The surface that the binder covers on this XRE family transcriptional regulator from Bacillota is made of helices and their adjoining loops, with nonpolar side chains set among polar and charged ones. The binder is a helical miniprotein of 93 residues. All structures here are generated by computation, and all effects on binding are predicted from them rather than measured.

Target sequence: MEVAEVSRTKFDPYVIGNNIRDLREKRKMTQMKAAEEMDMSLCHYARIEEGSKGMSIQMLFRFINFYKTDANTILGTHLGRLV

Starting binder: SFDFFAYFFDEEQQKELEELVEDPSDEPNESNMKAGMEVAKEVKEEAKKKGIKDPDSILKIFLKKMRKLKKEFPLSKLDIMVALVYLLELLLQ

Predicted complex (target, then binder):
């Protein structure tokens, strides 16, 4: 992994939240249904999509598995080892 | 931009990660980053060998190995973040 590539990487809770929202909307699901599938409260789920609350790594794994996607898609990153 | 540690980890976990930081510089260090990435590989293999799958237990293994690494490499917050991001990628393969 090149050092310059890592130093340019940005993690933004608003980007992450919007990416999760897009994945949910592609499946035409309500936030309530998505929160149920993720085994979390509707309040917590909504805060994640708003970018006002973080998630555990376990929650990230659940999102990736449920939406059948990858970490770069959710995190908005392009790291070589994460692609 | 946000604090990667604050997004994914609770206050106790954040404290343990911040205690690894010895180099306050924001300057990238390729040698340190590569050493941290090798630790991430070791963490995945130990977790696999022991049947450990939960992320909090895996983080404890990571912290133990990184405490040993910092004896040889003064680690920055960036070094630790790169190792954690790489570990995440390895766990998702």
């Amino acid at each position: 992994m090149e050092v310059a590539e890592v130093s340019r990487t940005k993690f933004d809770p608003y980007v992450i939240g919007n990416n999760i929202r897009d994945l949910r909307e592609k499946r035409k699901m309500t936030q309530m249904k998505a929160a149920e599938e993720m085994d979390m409260s509707l309040c917590h789920y909504a805060r994640i999509e708003e970018g006002s609350k973080g998630m555990s790594i376990q929650m990230l794994f659940r999102f990736i598995n449920f939406y059948k996607t990858d970490a770069n898609t959710i995190l908005g990153t392009h790291l070589g080892r994460l692609v | 931009s946000f604090d990667f540690f604050a997004y994914f980890f609770d206050e106790e976990q954040q404290k343990e990660l911040e205690e690894l930081v010895e180099d306050p510089s924001d300057e990238p260090n390729e040698s340190n980053m590569k050493a941290g990435m090798e630790v991430a590989k070791e963490v995945k293999e130990e977790a696999k060998k022991k049947g450990i799958k939960d992320p909090d237990s895996i983080l404890k293994i990571f912290l133990k190995k990184m405490r040993k690494l910092k004896k040889e490499f003064p680690l920055s917050k960036l070094d630790i973040m790169v190792a954690l991001v790489y570990l995440l990628e390895l766990l998702l393969q």

Each step mutates the reference, meaning the best binder so far, and is compared with it. Mutations always belong to the binder, and target residues are identified as such.

For the L78M+L92F variant, we would expect binding to be much stronger than that of the starting design. Both positions lie in the binder's helix 5. L78 has no steady partner, whereas M78 reaches target V6. L92 rests against target F61 and A71, and the larger F92 keeps the first while trading the second for target I64 and N65. Broader nonpolar contact plausibly explains the gain, though neither mutation can be credited alone. The variant becomes the reference.

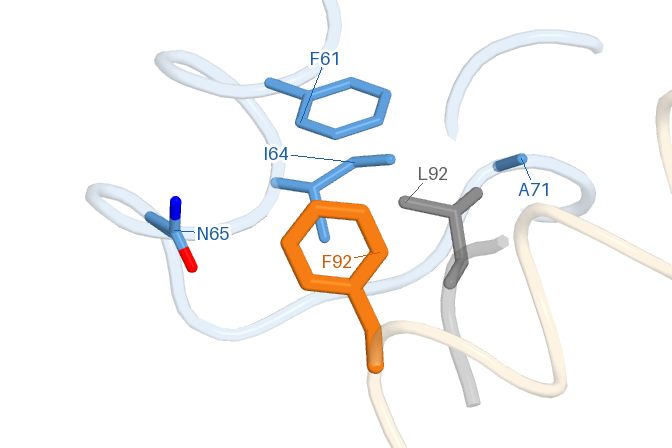
L92F beside target F61, I64, N65 and A71, with the old side chain gray, the new one orange and target residues blue. Dashes in these pictures mark polar contacts in a single prediction; the text goes by what most predictions agree on, which may be fewer bonds.

In complex with the target, F2S+Y7F is predicted to reduce affinity. Binder F2, in a loop, covers target F11, D12 and P13, while serine only grazes target F11. In helix 1, binder Y7 lies against target P13, I16, G54 and M55, its backbone hydrogen-bonded to that of the methionine. F7 picks up target F11 but loses target I16 and the hydrogen bond. Either mutation could be responsible.

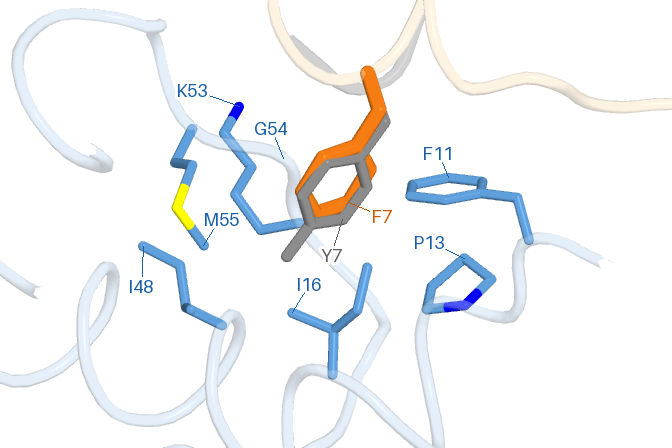
Y7F with target F11, P13, I16, G54 and M55.

The modelled interaction of Y7D+N29I+M37L loses a great deal of strength against the reference. D7 merely skims target G54, M55 and S56, and binder F2 loses its contacts too. Loop residue 29 gives up a faint touch on target V3, and residue 37 in helix 3 moves from target M1 to V83. A short, charged side chain is probably a poor substitute for a ring on this largely nonpolar patch.

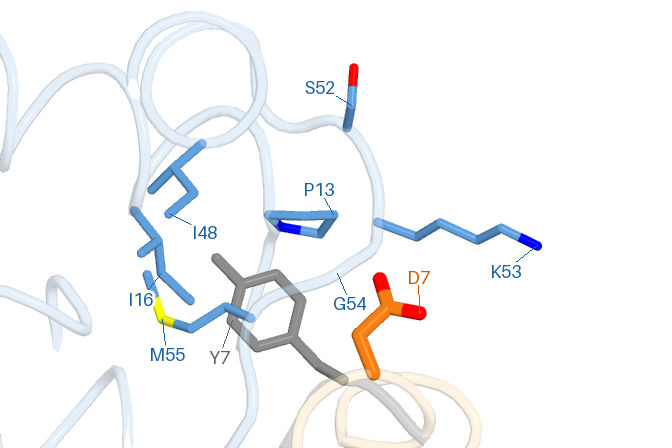
Y7D with target P13, I16, G54 and M55.

With F8E+D56L on the binder, predicted binding is far down on the reference. F8, in helix 1, had contacted target M55, I57, L60 and L75, with a backbone hydrogen bond to target I57, and D56 in helix 4 had hydrogen-bonded to target Q58. The variant cannot be placed reliably on the target. Putting a charge among nonpolar groups and removing a polar partner are both plausible causes.

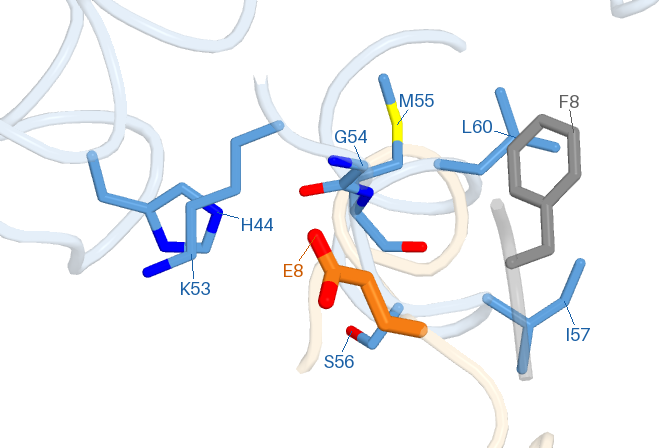
F8E laid onto the earlier pose, near target M55, I57 and L60.

For K53Q+L88R+E89D, computed binding goes down sharply. In the reference, loop residue K53 brushes target F61, while in helix 5 L88 sits on target F61 and A71, and E89 forms a salt bridge with target R81 close to the like charge of target D70. No dependable arrangement emerges for the variant. Arginine in the leucine's nonpolar site is a likely culprit, though it is not tested alone.

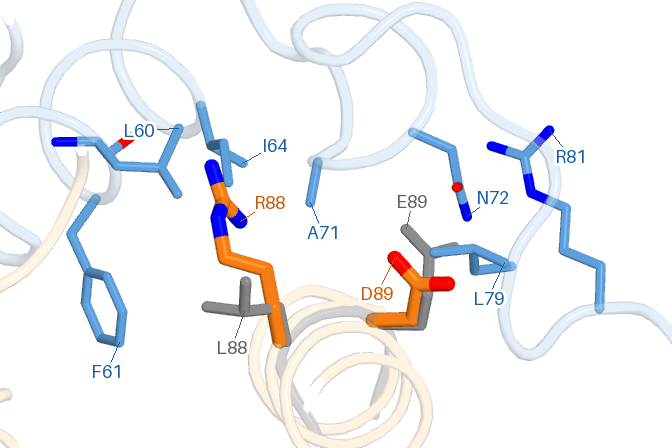
L88R+E89D laid onto the earlier pose, near target F61, A71 and R81.

For M78L+F92K, we would expect weaker binding than the reference's. Restored L78 hardly reaches target V6 and S7. K92 keeps target I64, meets target D70 and hydrogen-bonds to the backbone of target T69, but leaves target F61 and N65. Binder E89 also loses its salt bridge. The new polar contacts apparently do not repay these losses.

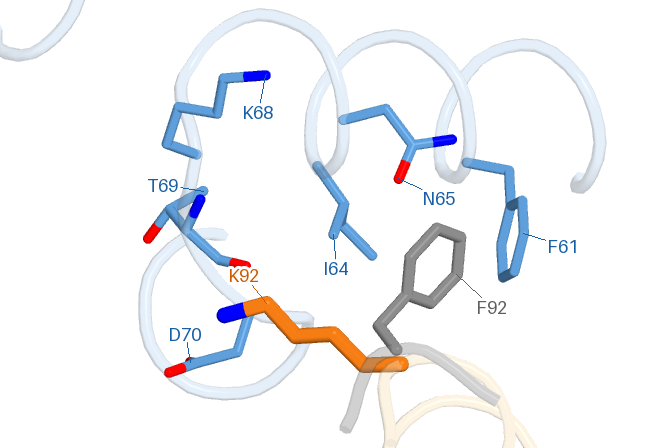
F92K with target F61, I64, N65, T69 and D70.

Y7Q+E89Q is predicted to be an affinity-reducing change. Q89 trades both the salt bridge and the charge repulsion for hydrogen bonds to target D70 and the backbone of target N72. Q7, however, retains only a slight touch on target M55. Losing the tyrosine's packing and backbone bond probably outweighs whatever the amide at 89 offers.

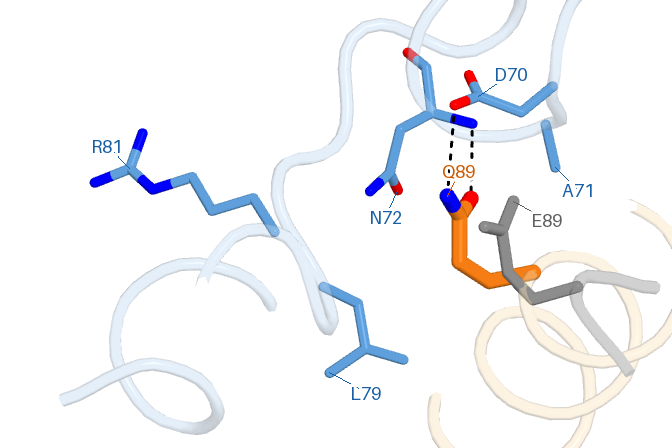
E89Q with target D70, N72 and R81.

The interaction made by Y86W+F92L is computed to lose strength against the reference. In helix 5, W86 lies on target G80 just as tyrosine did, so its extra bulk finds no new partner. L92 holds target F61 and I64 but not N65, while binder L88 loses target A71 and binder E89 its salt bridge. The cost may be spread along the helix.

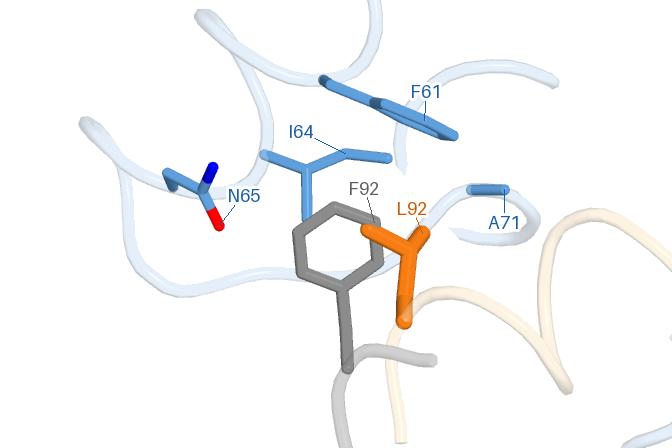
F92L with target F61, I64, N65 and A71.

F4Q+Y7I+E89I takes predicted binding far below the reference. In helix 1, F4 had spanned target F11 and L75, and Q4 scarcely meets the former. I7 keeps only target P13, and I89 exchanges the salt bridge for contact with target L79. The binder shifts on the target and its F2 comes away, suggesting that these aromatic residues help seat one another.

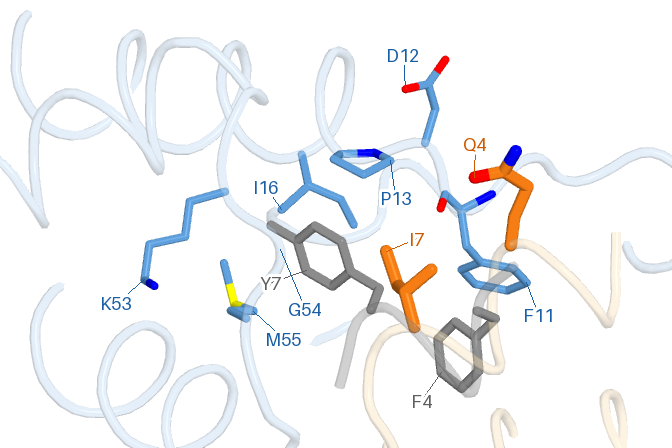
Y7I+F4Q with target F11, P13, I16 and M55.

With F4L+E89W, expected binding goes down. L4 keeps target F11 but not L75. W89 gives up the salt bridge to lie on target L79 and G80, hydrogen-bonding to the leucine's backbone. Meanwhile binder P28 and M78 leave target V6, so the new contacts may come at the expense of the fit elsewhere.

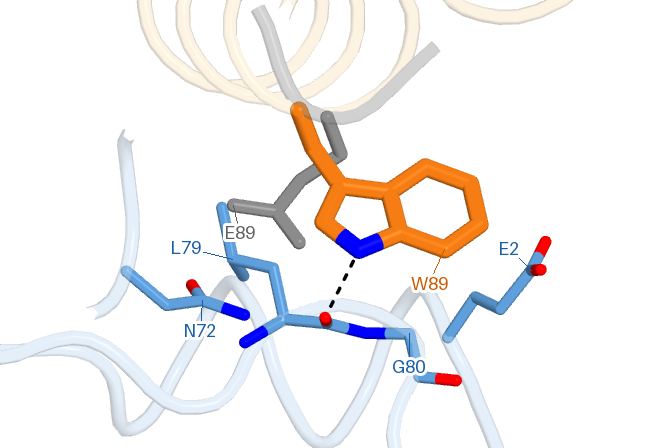
E89W near target N72, L79 and G80, with the old binder laid onto the new pose.

For F4P+L88I, we would expect stronger binding than the reference's. P4 also keeps target F11 without L75, so an aromatic ring is dispensable here, and proline is often tolerated at the start of a helix. I88 retains target F61 and A71 and adds target I57, while binder E30, M33 and V85 gain target V3, S7 and F11, respectively. A better overall fit may be the reason. Both mutations enter the reference.

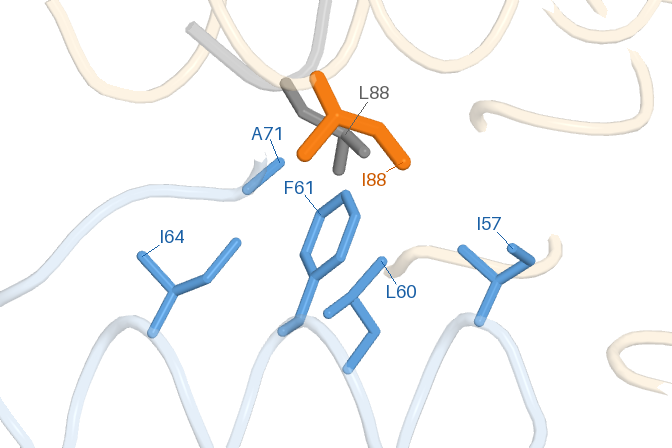
L88I with target I57, F61 and A71.

In the modelled complex, E89R+F92L is roughly affinity-neutral. In the new reference, E89 hydrogen-bonds to target A71 and N72, still near the like charge of target D70. R89 removes that repulsion, extends to target L79 and L82, and bonds to the backbone of target L79 and G80. L92 again loses target N65. Gains and losses may cancel, and the reference is unchanged.

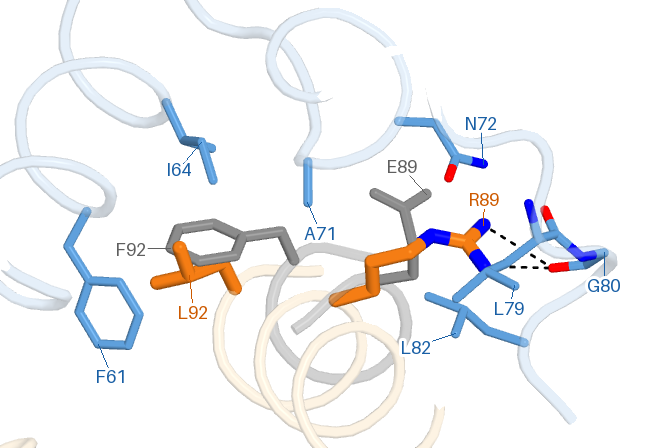
E89R+F92L with target F61, I64, N72, L79, G80 and L82.

The predicted interaction of Y7I+F92L loses much of the reference's strength. I7 contacts target F11 but abandons the tyrosine's whole site, backbone hydrogen bond included, and L92 behaves as before. Since the other steps containing F92L fare less badly, the short, branched isoleucine is probably the larger liability.

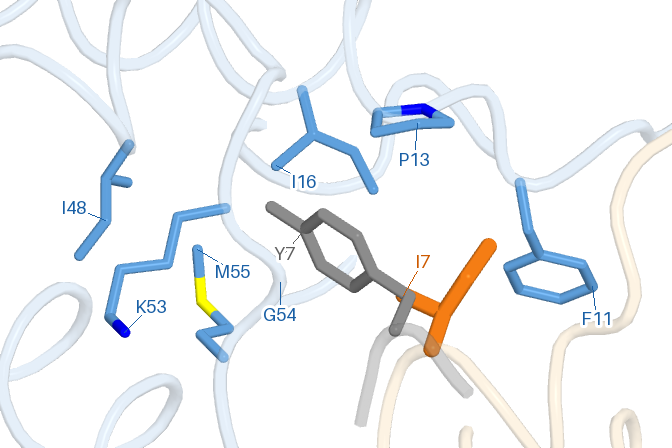
Y7I with target F11, P13, I16, G54 and M55.

With P28A+Y86I+E89L on the binder, predicted binding is up on the reference. Loop residue 28 loosens its contact with target S7, and I86 leaves target G80 for a glancing touch on target L79. L89 sacrifices the glutamate's hydrogen bonds but nestles against target D70, A71, N72 and L79. Replacing charge repulsion with nonpolar packing is an attractive explanation, although no variant isolates it. All three mutations are carried forward.

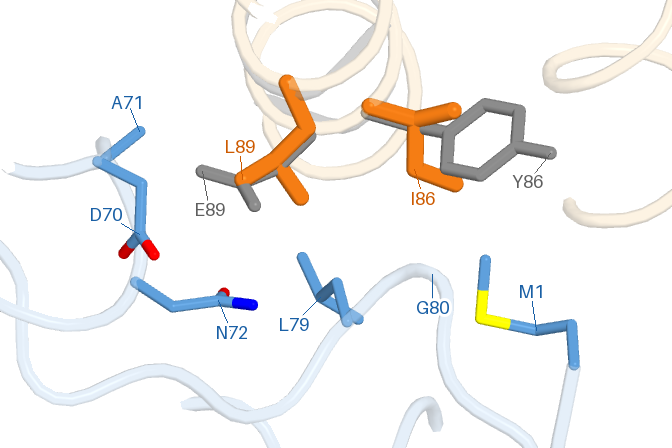
E89L+Y86I with target D70, A71, N72, L79 and G80.

For F8R+E30S+L84E, computed binding falls steeply. Binder F8 had covered target M55, I57 and L75, E30 in helix 3 had met target V3, and L84 in helix 5 had rested on target I57. The variant's position on the target is uncertain. Charges around target I57 are a likely cause, in keeping with the earlier step containing F8E.

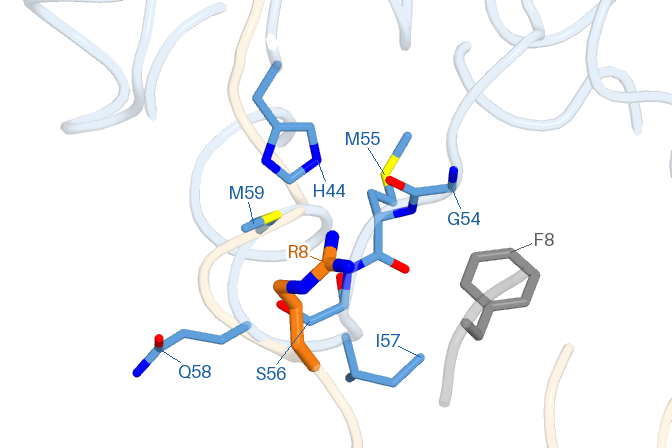
F8R laid onto the earlier pose, near target M55, S56 and I57.

For E27R+M81R, we would expect far weaker binding than the reference's. Loop residue E27 only brushes target S7 and K10, whereas M81 in helix 5 lies against the ring of target F11. There is no trustworthy pose from which to read new contacts, but arginine probably suits that nonpolar site poorly.

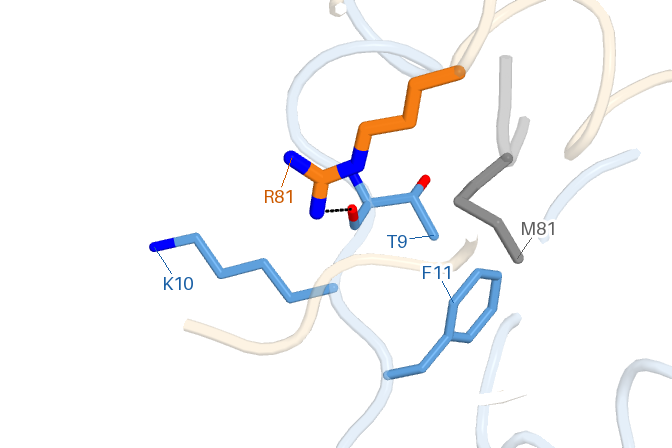
M81R with target T9, K10 and F11.

Y7D+V85M is predicted to reduce affinity greatly. In helix 5, M85 has the same partners as the valine, target F11, L75 and L79. D7 once more loses the tyrosine's packing and backbone bond, leaving only marginal contacts. Its presence in another large loss points to the aspartate.

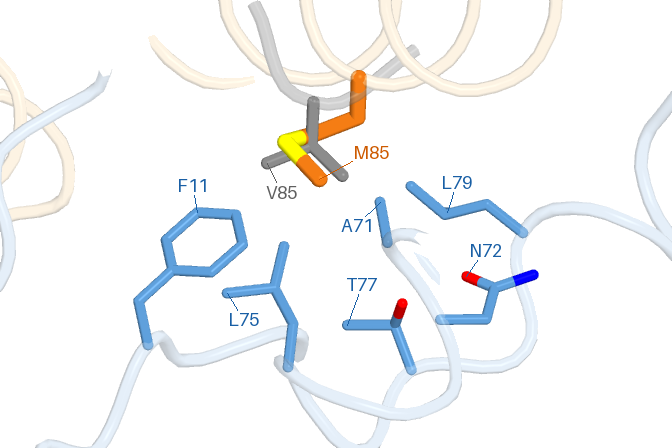
V85M with target F11, L75 and L79.

The modelled interaction of E27W+M33L+M81R loses heavily against the reference. Binder M33, in helix 3, had contacted target V6, and the variant finds no convincing placement. Like E27R+M81R, it removes the glutamate and puts a charge where methionine met target F11. The latter seems the likelier cause, since binder E27 contributes so little contact.

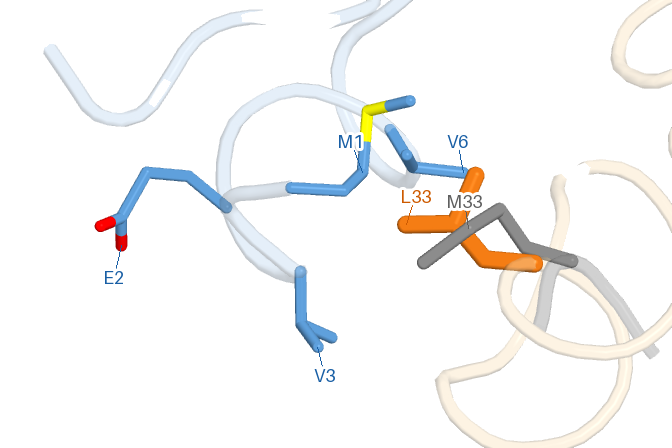
M33L laid onto the earlier pose, near target V3 and V6.

M33L+L84I leaves predicted binding about level with the reference. L33 keeps target V6 and adds target V3, while I84 loses the leucine's steady contact with target I57. These conservative exchanges may offset each other, and they suggest that M33L did not drive the preceding loss. Neither is kept.

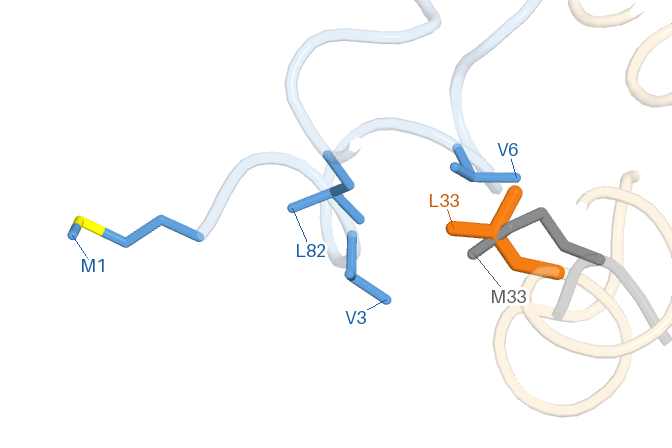
M33L with target M1, V3, V6 and L82.

The best design overall is therefore F4P+P28A+L78M+Y86I+L88I+E89L+L92F. Its interface is modelled with confidence, and it is predicted to bind far more strongly than the starting binder.

Final binder: SFDPFAYFFDEEQQKELEELVEDPSDEANESNMKAGMEVAKEVKEEAKKKGIKDPDSILKIFLKKMRKLKKEFPLSKMDIMVALVILILLLFQ

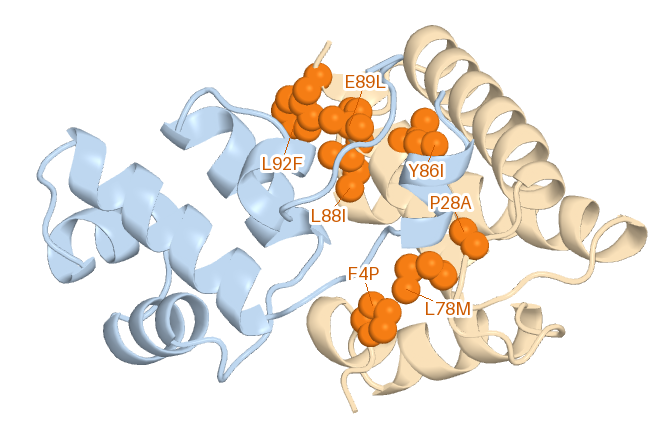
The final complex, with the target pale blue, the binder pale orange and side chains that differ from the start as orange spheres.

The predictions favor a broad nonpolar face on the binder. Near its N-terminus, they favor tyrosine at 7, lying on target P13, I16, G54 and M55 with a backbone hydrogen bond, and phenylalanine at 8 over target M55, I57 and L75. Target F11 is surrounded by binder F2, P4, M78, M81 and V85. Further along helix 5, the preferred combination has isoleucine at 88 against target F61 and A71, uncharged leucine at 89 beside target D70 and L79, and phenylalanine at 92 across target F61, I64 and N65.

Because the mutations come in groups, these individual preferences remain inferences. The predictions tolerate paired conservative exchanges at binder 33 and 84, but disfavor every variant that replaces Y7 or puts a charge at 8, 81, 84, 88 or 92. They argue for preserving the nonpolar packing first, and against giving it up for extra hydrogen bonds.